Engineer: The target is a predicted acetyltransferase from Shimia, and the sequence shown may be only one domain of it. The binder is an 84-residue minibinder.
Target sequence: MTSKLSHIRADDLSIFQNALATYLAEVAPDADLSATPIATRALSEPDHISLWILQDDTRIGFAILRQTATNSRQLREFTIFPPHRRKHLGRDAAHLLFATYPGAWSLSVAANSPHAGAFWRATLNTLPSASGLRELAPELPTQSHKLAFTMLGDSNAA
Starting binder sequence: MEEESEEEEERRRLRSYARQLLEYFRAGEIEKAEELIREIAKELGPELRRAFFLFAYDYSGDDSDGSAAEFLSSLAELWNRARR

Predicted complex (target, then binder):
């Protein structure tokens, strides 16, 4: 079984909108959001990288990253769809994602999601080629902390 | 033309509310944030509330490293409490 990443294309917008809507209903059920403008921005903004997570050519989730500098990225959204959630599959996908984009990474952990905190702690503690893992003060009151680290493996090391 | 201008002014006002809420959140002024939500909840029906949350999502992405969806979940919690 092989995990892969694939760019979400403009032709995928409708499928992505539906997947995003399901994700938003899960993590923000009371917000009653339309996924359309969020999905459109994720595919049109030059600083956004939006990726399908694939397992044996099946879409099992997606990730949305924001590039803040040449070698610096934030993880904006990350999900494995409910039918595909099982031990290590989310961790393996996250490891592939971080290895694909070397450099500085950051992400924030929601204060009201203890499962997310446990997941990221376990995932980052087993991440090959990661260095400088540290917890930082949260940027928003809805977050318990921010995680920062560097992925080694510069594709164009001078 | 006047209706488009009125819609643009309303969207700008909603964005200003979202920015103010994020500033209160960052300052730890949760009581002020809830009071502001209470004030704007009196004005907004479901369509405008949805638009407000979308502007809050956009603003949080520009000024935050965190998951925007998790931010929106917490905002909705405050909204439901303040709607009382």
């Amino acid at each position: 079984m092989t995990s892969k990443l694939s760019h979400i294309r403009a032709d995928d917008l409708s499928i992505f909108q539906n997947a995003l809507a399901t994700y938003l209903a899960e993590v923000a059920p009371d917000a009653d959001l339309s996924a359309t403008p969020i999905a459109t921005r994720a595919l049109s903004e030059p600083d956004h990288i939006s990726l399908w997570i694939l397992q044996d050519d099946t879409r099992i989730g997606f990730a949305i990253l924001r590039q803040t500098a040449t070698n610096s990225r934030q993880l904006r959204e990350f999900t494995i769809f409910p039918p595909h959630r099982r031990k290590h599959l989310g961790r393996d996908a996250a490891h592939l994602l971080f290895a694909t984009y070397p450099g500085a990474w950051s992400l924030s952990v929601a204060a009201n999601s203890p499962h997310a905190g446990a997941f990221w702690r376990a995932t980052l503690n087993t991440l090959p080629s990661a260095s400088g893992l540290r917890e930082l003060a949260p940027e928003l009151p809805t977050q318990s902390h921010k995680l920062a680290f560097t992925m080694l493996g510069d594709s164009n090391a001078a | 033309m006047e209706e488009e201008s009125e819609e643009e002014e309303e969207r700008r006002r909603l964005r200003s509310y979202a920015r103010q809420l994020l500033e209160y959140f960052r300052a730890g002024e949760i009581e002020k944030a809830e009071e502001l939500i209470r004030e704007i909840a009196k004005e907004l029906g479901p369509e405008l509330r949805r638009a407000f949350f979308l502007f809050a999502y956009d603003y949080s992405g520009d000024d935050s490293d965190g998951s925007a969806a998790e931010f929106l979940s917490s905002l909705a919690e405050l909204w439901n409490r303040a709607r009382r």
What does the site look like?

Analyst: It combines several surfaces. Target helices supply greasy residues such as V27, P37 and I38, along with D30 and R41. Strands supply R76, E77, S106, A110 and K146, and loops add L33, S34, E139 and L140. So there are oily patches, charges of both signs and exposed backbone. Every binding effect discussed here is computed, as are the structures; none has been measured. The starting binder has no reliable predicted pose, so at first there are no contacts to reason from.

Engineer: Start with L54I on binder helix 3 plus A69W on helix 4. Is the L54I/A69W variant predicted to be the better binder here?

Analyst: No, it is predicted worse, so the start remains the running best. I54 keeps a greasy side chain, while W69 is far bulkier than alanine. With no dependable pose before or after, the contacts can't explain the result or separate the two mutations.

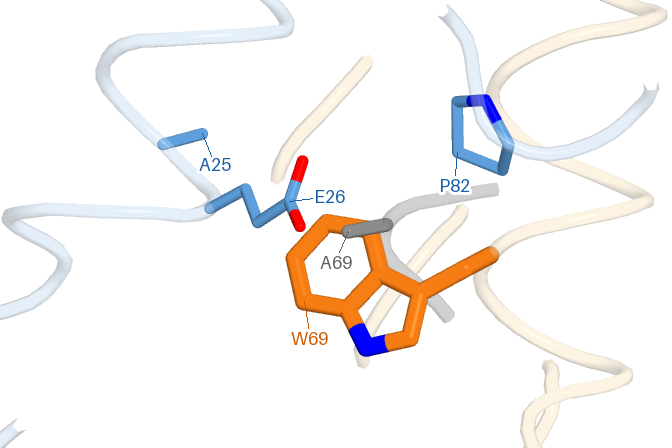
Close-up of A69W, with the old side chain in gray, the new one in orange and target residues A25, E26 and P82 in blue; the old binder is laid onto the new pose. In every panel, a dashed line is a polar contact in that particular model; some don't hold up in repeat predictions, and the text doesn't count them.

Engineer: Next is S73I, also on helix 4, trading a small polar side chain for a greasy one. Does the S73I variant gain or lose predicted affinity compared with the running best?

Analyst: It is predicted to lose affinity, and S73 stays. The pose is still unreliable, so no contact accounts for the loss.

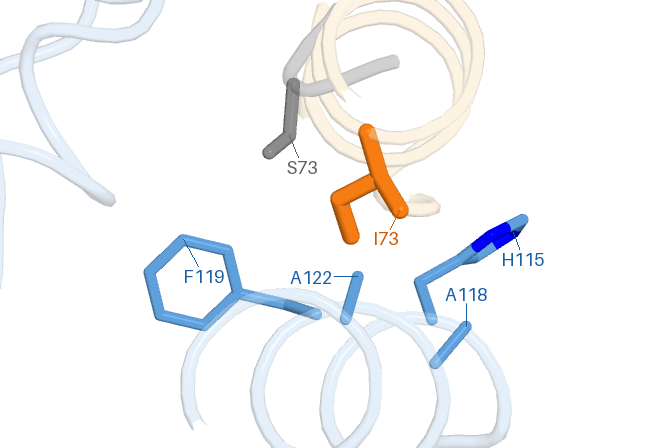
Close-up of S73I near target residues H115, A118, F119 and A122, with the old binder laid onto the new pose.

Engineer: What's the predicted binding outcome of F53H on helix 3 with D65E in the loop before helix 4?

Analyst: A reduction, so neither mutation is kept. F53H swaps a greasy ring for a more polar one, and D65E lengthens an acid. There is no trustworthy pose to show which of them matters.

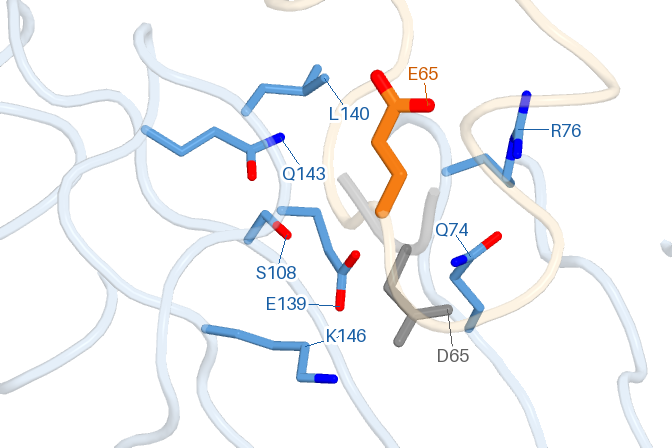
Close-up of D65E, with target residues including R76, S108, E139 and K146.

Engineer: Does G66K in that loop, together with L72W on helix 4, reduce the binder's predicted affinity for the target?

Analyst: Yes, it is predicted to reduce it, and both are dropped. One mutation adds a long charged chain and the other a large aromatic, but without a firm pose the cause stays open.

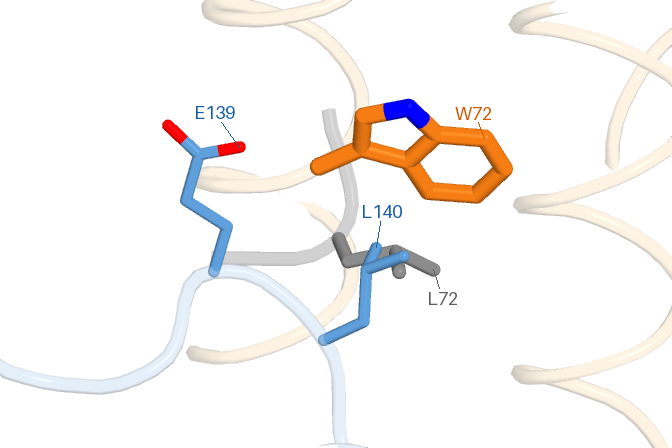
Close-up of L72W near target residues E139 and L140, with the old binder laid onto the new pose.

Engineer: Back to position 73, this time with S73Q. Is this variant predicted to be the better binder?

Analyst: Yes, far better, and Q73 is carried forward. The interface now has a confident model, in which Q73 lies against target A28, P29 and D30 and hydrogen-bonds to both the side chain and the backbone of D30. Glutamine's polar end probably suits this acidic spot, which isoleucine could not serve in the same way.

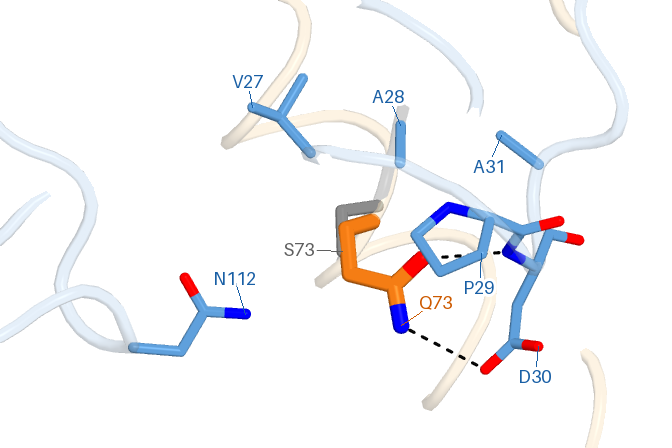
Close-up of S73Q, with target residues including A28, P29, D30 and N112.

Engineer: Now its neighbor, L72A. Does it gain or lose predicted affinity against the running best?

Analyst: It gains affinity in the predictions, and A72 is carried forward. L72 touches target L33, and so does A72. Binder Y57 now also packs against L33, while R49 loses a hydrogen bond to the backbone of A31. The smaller side chain may leave more room for Y57.

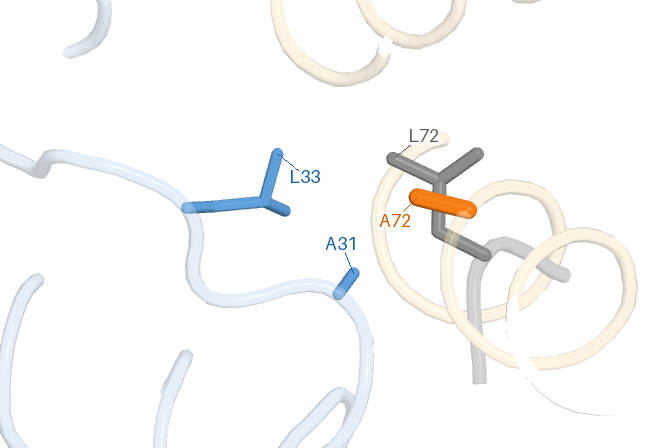
Close-up of L72A beside target residues A31 and L33.

Engineer: D65E again, alone this time and on a defined pose. What's the predicted outcome?

Analyst: A reduction, so D65 stays. D65 forms a salt bridge with target K146, hydrogen-bonds to S106, packs against S106 and L107, and pairs backbone to backbone with S108. E65 keeps the salt bridge but loses the rest, and A68 loses its backbone hydrogen bond to E77. The right charge isn't enough; the longer chain probably fits less well.

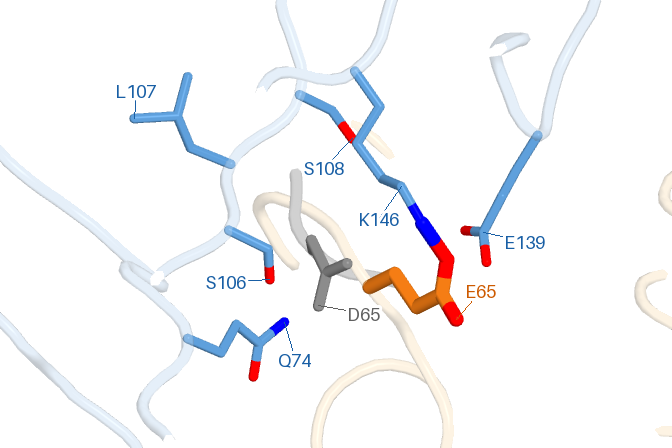
Close-up of D65E, with target residues including S106, S108, E139 and K146.

Engineer: On helix 1, does L22T reduce the binder's predicted affinity?

Analyst: No, it is predicted to leave it about as it was, and L22 is retained. L22 packs against target L140, and T22 makes no lasting contact. That greasy touch therefore seems to contribute little by itself.

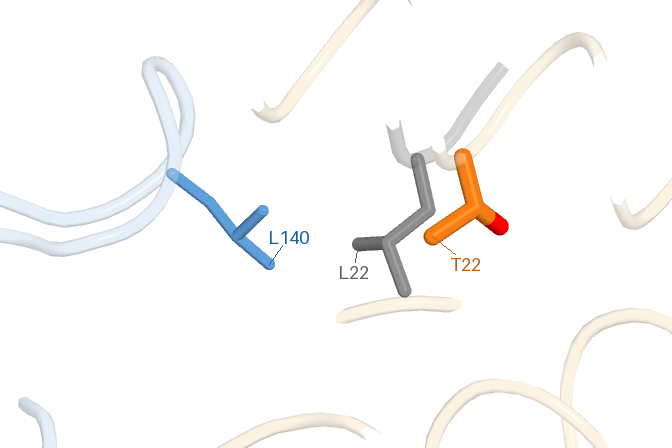
Close-up of L22T beside target residue L140.

Engineer: Is the variant with R49Y on helix 3 and E70G on helix 4 predicted to be the better binder?

Analyst: No, it is predicted far worse, and the running best stands. R49 hydrogen-bonds to the backbone of target D30, and E70 packs against A110; both contacts vanish. A68 also loses its backbone bond to E77, though D65 gains one to E139. Losing two anchors at once may explain the size of the drop, but not each mutation's share.

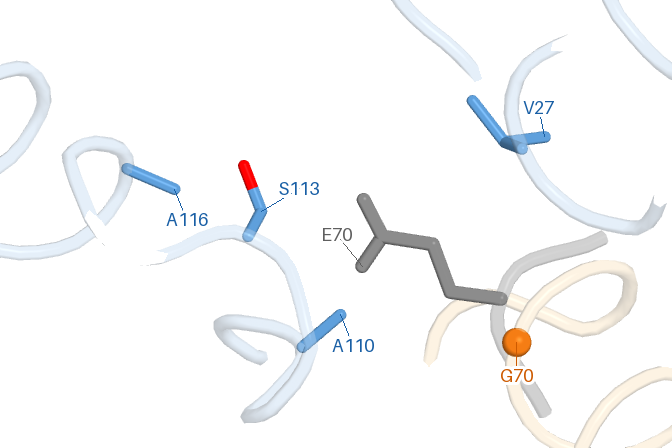
Close-up of E70G, with target residues V27, A110, S113 and A116.

Engineer: Then take position 70 alone, with E70D. Does it gain or lose predicted affinity?

Analyst: It loses affinity in the predictions, so E70 stays. The charge is unchanged, and D70 still packs against A110 as E70 does. The listed contacts don't explain the loss.

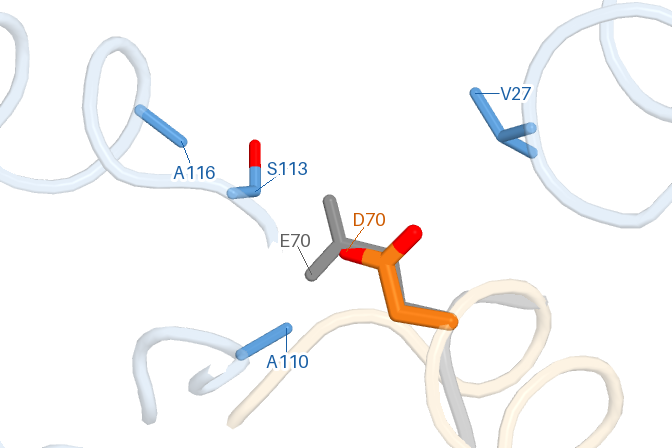
Close-up of E70D, with target residues V27, A110, S113 and A116.

Engineer: What's the predicted outcome of R49K combined with D65G?

Analyst: A large reduction, and neither is kept. K49 loses the hydrogen bond to the D30 backbone, despite keeping the positive charge. G65 has no side chain to reach K146 or S106, and only grazes the strand. G61 also loses a backbone bond to R66, while R26 gains a salt bridge with E139. Removing the acid probably hurts, but the two mutations can't be separated.

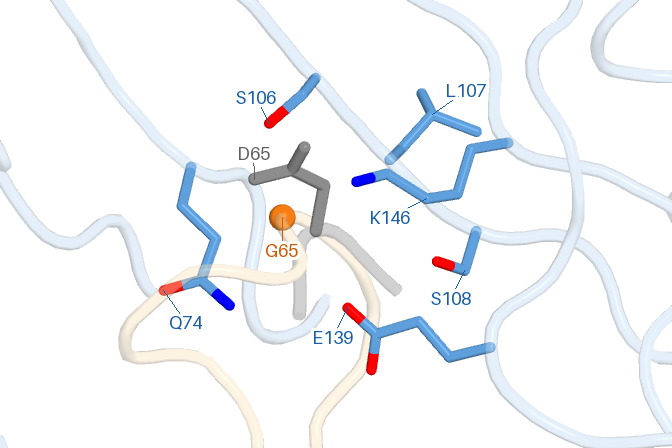
Close-up of D65G, with target residues including S106, S108, E139 and K146.

Engineer: Does Y57L on helix 3, with A69R on helix 4, reduce the predicted affinity?

Analyst: Yes, by a large margin, and the running best is unchanged. Y57 packs against target L33, I38 and E77 and hydrogen-bonds to E77, while its backbone bonds to R76. A69 makes a backbone bond to E77. The variant has no reliable pose, so its new contacts can't be read. Leucine does lack the hydroxyl that tyrosine offers a polar partner, which may be part of the loss.

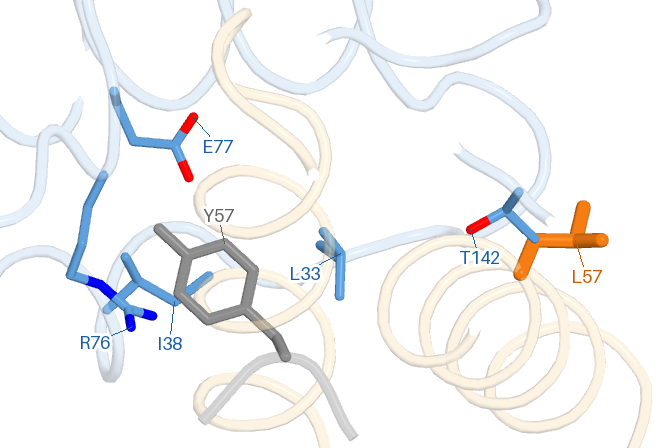
Close-up of Y57L, with target residues including L33, I38, R76 and E77; the variant is laid onto the earlier design's pose.

Engineer: Now two loop positions, G28R and S64N. Is this variant predicted to be the better binder?

Analyst: Yes, predicted better, and both are carried forward. G28 only grazes target P141, whereas R28 hydrogen-bonds to the backbone of P138. Position 64 keeps the same backbone bond to Q74. The new contact hints that arginine's reach helps, but the mutations weren't tried separately.

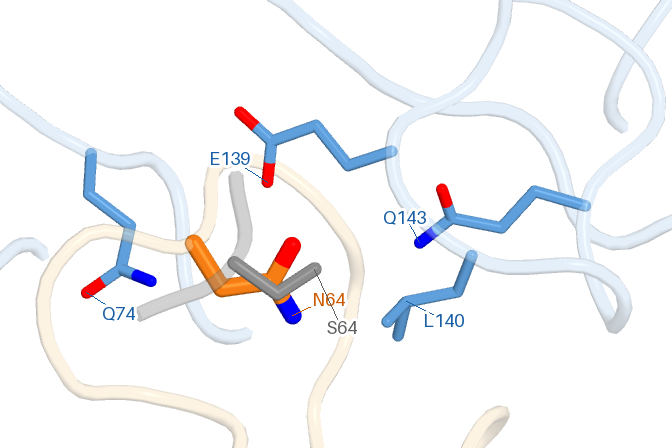
Close-up of S64N, with target residues Q74, E139, L140 and Q143.

Engineer: Does D65W gain or lose predicted affinity compared with the running best?

Analyst: It is predicted to lose affinity, so D65 stays again. W65 packs against L140 and Q143 and makes a backbone bond to Q74, but gives up the K146 salt bridge and the bonds to S106 and S108. A68 shifts its backbone bonding from E77 to R76. An uncharged ring can't replace an acid facing a lysine, which is the likely problem.

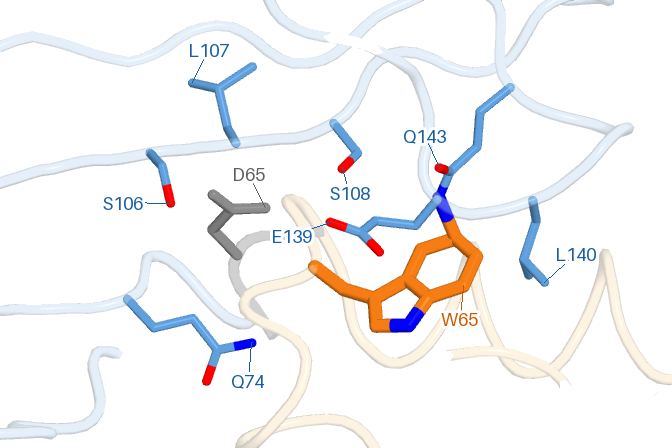
Close-up of D65W, with target residues including S106, S108, L140 and Q143.

Engineer: What's the predicted outcome of L54N on helix 3?

Analyst: No meaningful shift, and L54 is retained. L54 packs against P37 and I38; N54 instead touches S34 and hydrogen-bonds to its backbone. R50 also packs against S34, and D62 gains a backbone bond to R66. The polar gains plausibly offset the lost greasy contact.

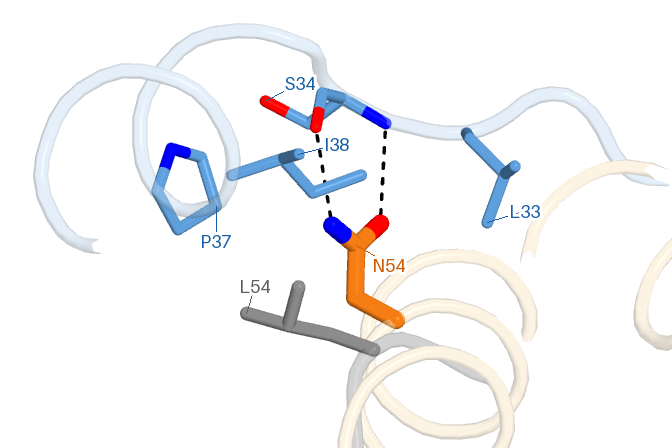
Close-up of L54N, with target residues L33, S34, P37 and I38.

Engineer: Does G61S at helix 3, paired with N64A in the loop, reduce the predicted affinity?

Analyst: No, it is predicted to raise it, and both are carried forward. G61 barely meets the target, while S61 hydrogen-bonds to H48 and its backbone bonds to R76. At 64 the backbone bond moves from Q74 to R76. D62 gains a salt bridge with R41, S60 a backbone bond to R76, and F25 packing on T142, while D65 loses its bonds to S108. Serine's added polar group may help, but credit belongs to the pair.

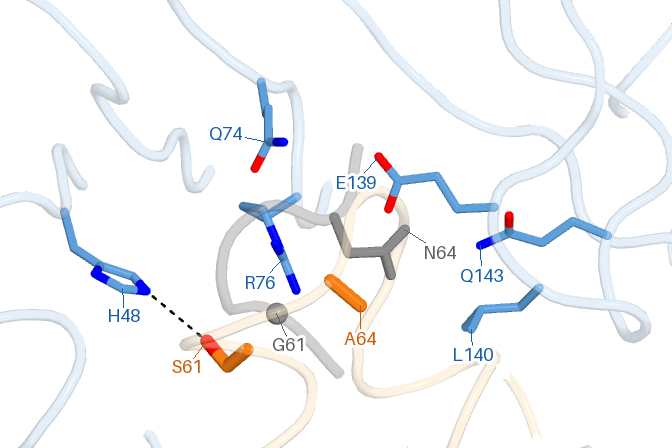
Close-up of G61S and N64A, with target residues including H48, Q74, R76 and E139.

Engineer: Is the variant with I30L on helix 2 and A69P on helix 4 predicted to be the better binder?

Analyst: No, predicted far worse, so I30 and A69 remain. L30 loses I30's packing on P141. P69 still touches V27 but loses the backbone bond to E77, and contacts from R28, D58 and S60 disappear too. Proline's ring limits backbone hydrogen bonding, a likely contributor, though I30L isn't ruled out.

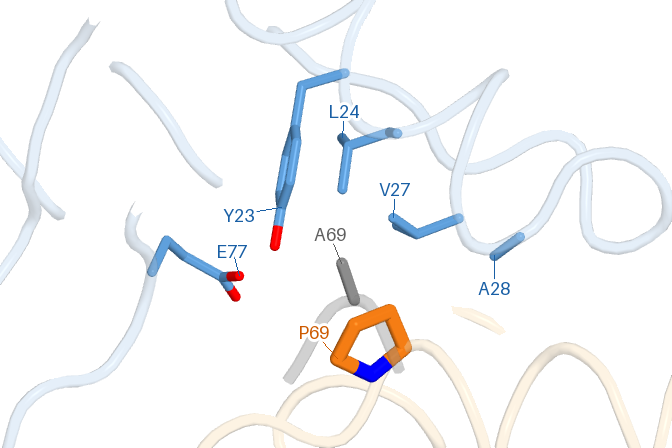
Close-up of A69P, with target residues including V27, A28 and E77.

Engineer: So where does the design end up?

Analyst: The overall best is the running best after G61S and N64A. Relative to the start it carries G28R, G61S, S64A, L72A and S73Q, and it is predicted to be far better.
Final binder sequence: MEEESEEEEERRRLRSYARQLLEYFRAREIEKAEELIREIAKELGPELRRAFFLFAYDYSSDDADGSAAEFAQSLAELWNRARR

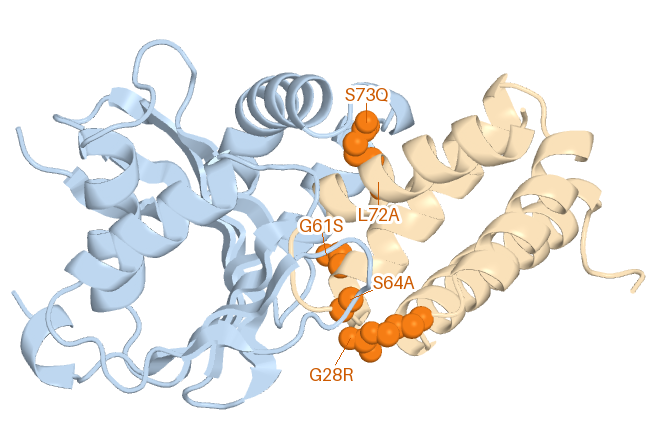
The whole final complex, with the target in pale blue, the binder in pale orange and the side chains that differ from the start as orange spheres.

Engineer: What does this target want from a binder?

Analyst: The predictions favor a polar side chain with some reach at 73, facing D30: glutamine does far better than serine, and isoleucine does worse. At 65 they favor aspartate specifically, set against K146 and S106. Glutamate and tryptophan each lose ground alone, and glycine fails alongside R49K.

At 72, small is favored beside L33, with alanine ahead of leucine; tryptophan also fails, though paired with G66K. Glutamate is preferred over aspartate at 70, for reasons the contacts don't show. Keeping A69 looks prudent, since tryptophan, arginine and proline all sit in losing variants, but each had a partner mutation. The same caution applies to R49, which reaches the D30 backbone, and to Y57, which meets L33, I38 and E77.

Arginine at 28 and the serine and alanine at 61 and 64 arrive in winning pairs, so their separate worth is unknown. In the final model, D58 and D62 also pair with R41, and R50 with D32, which suggests matching charges there. Positions 22 and 54 tolerate a polar swap with little predicted change. What to avoid, then, is bulk at 72, a greasy side chain at 73, and losing or lengthening the acid at 65.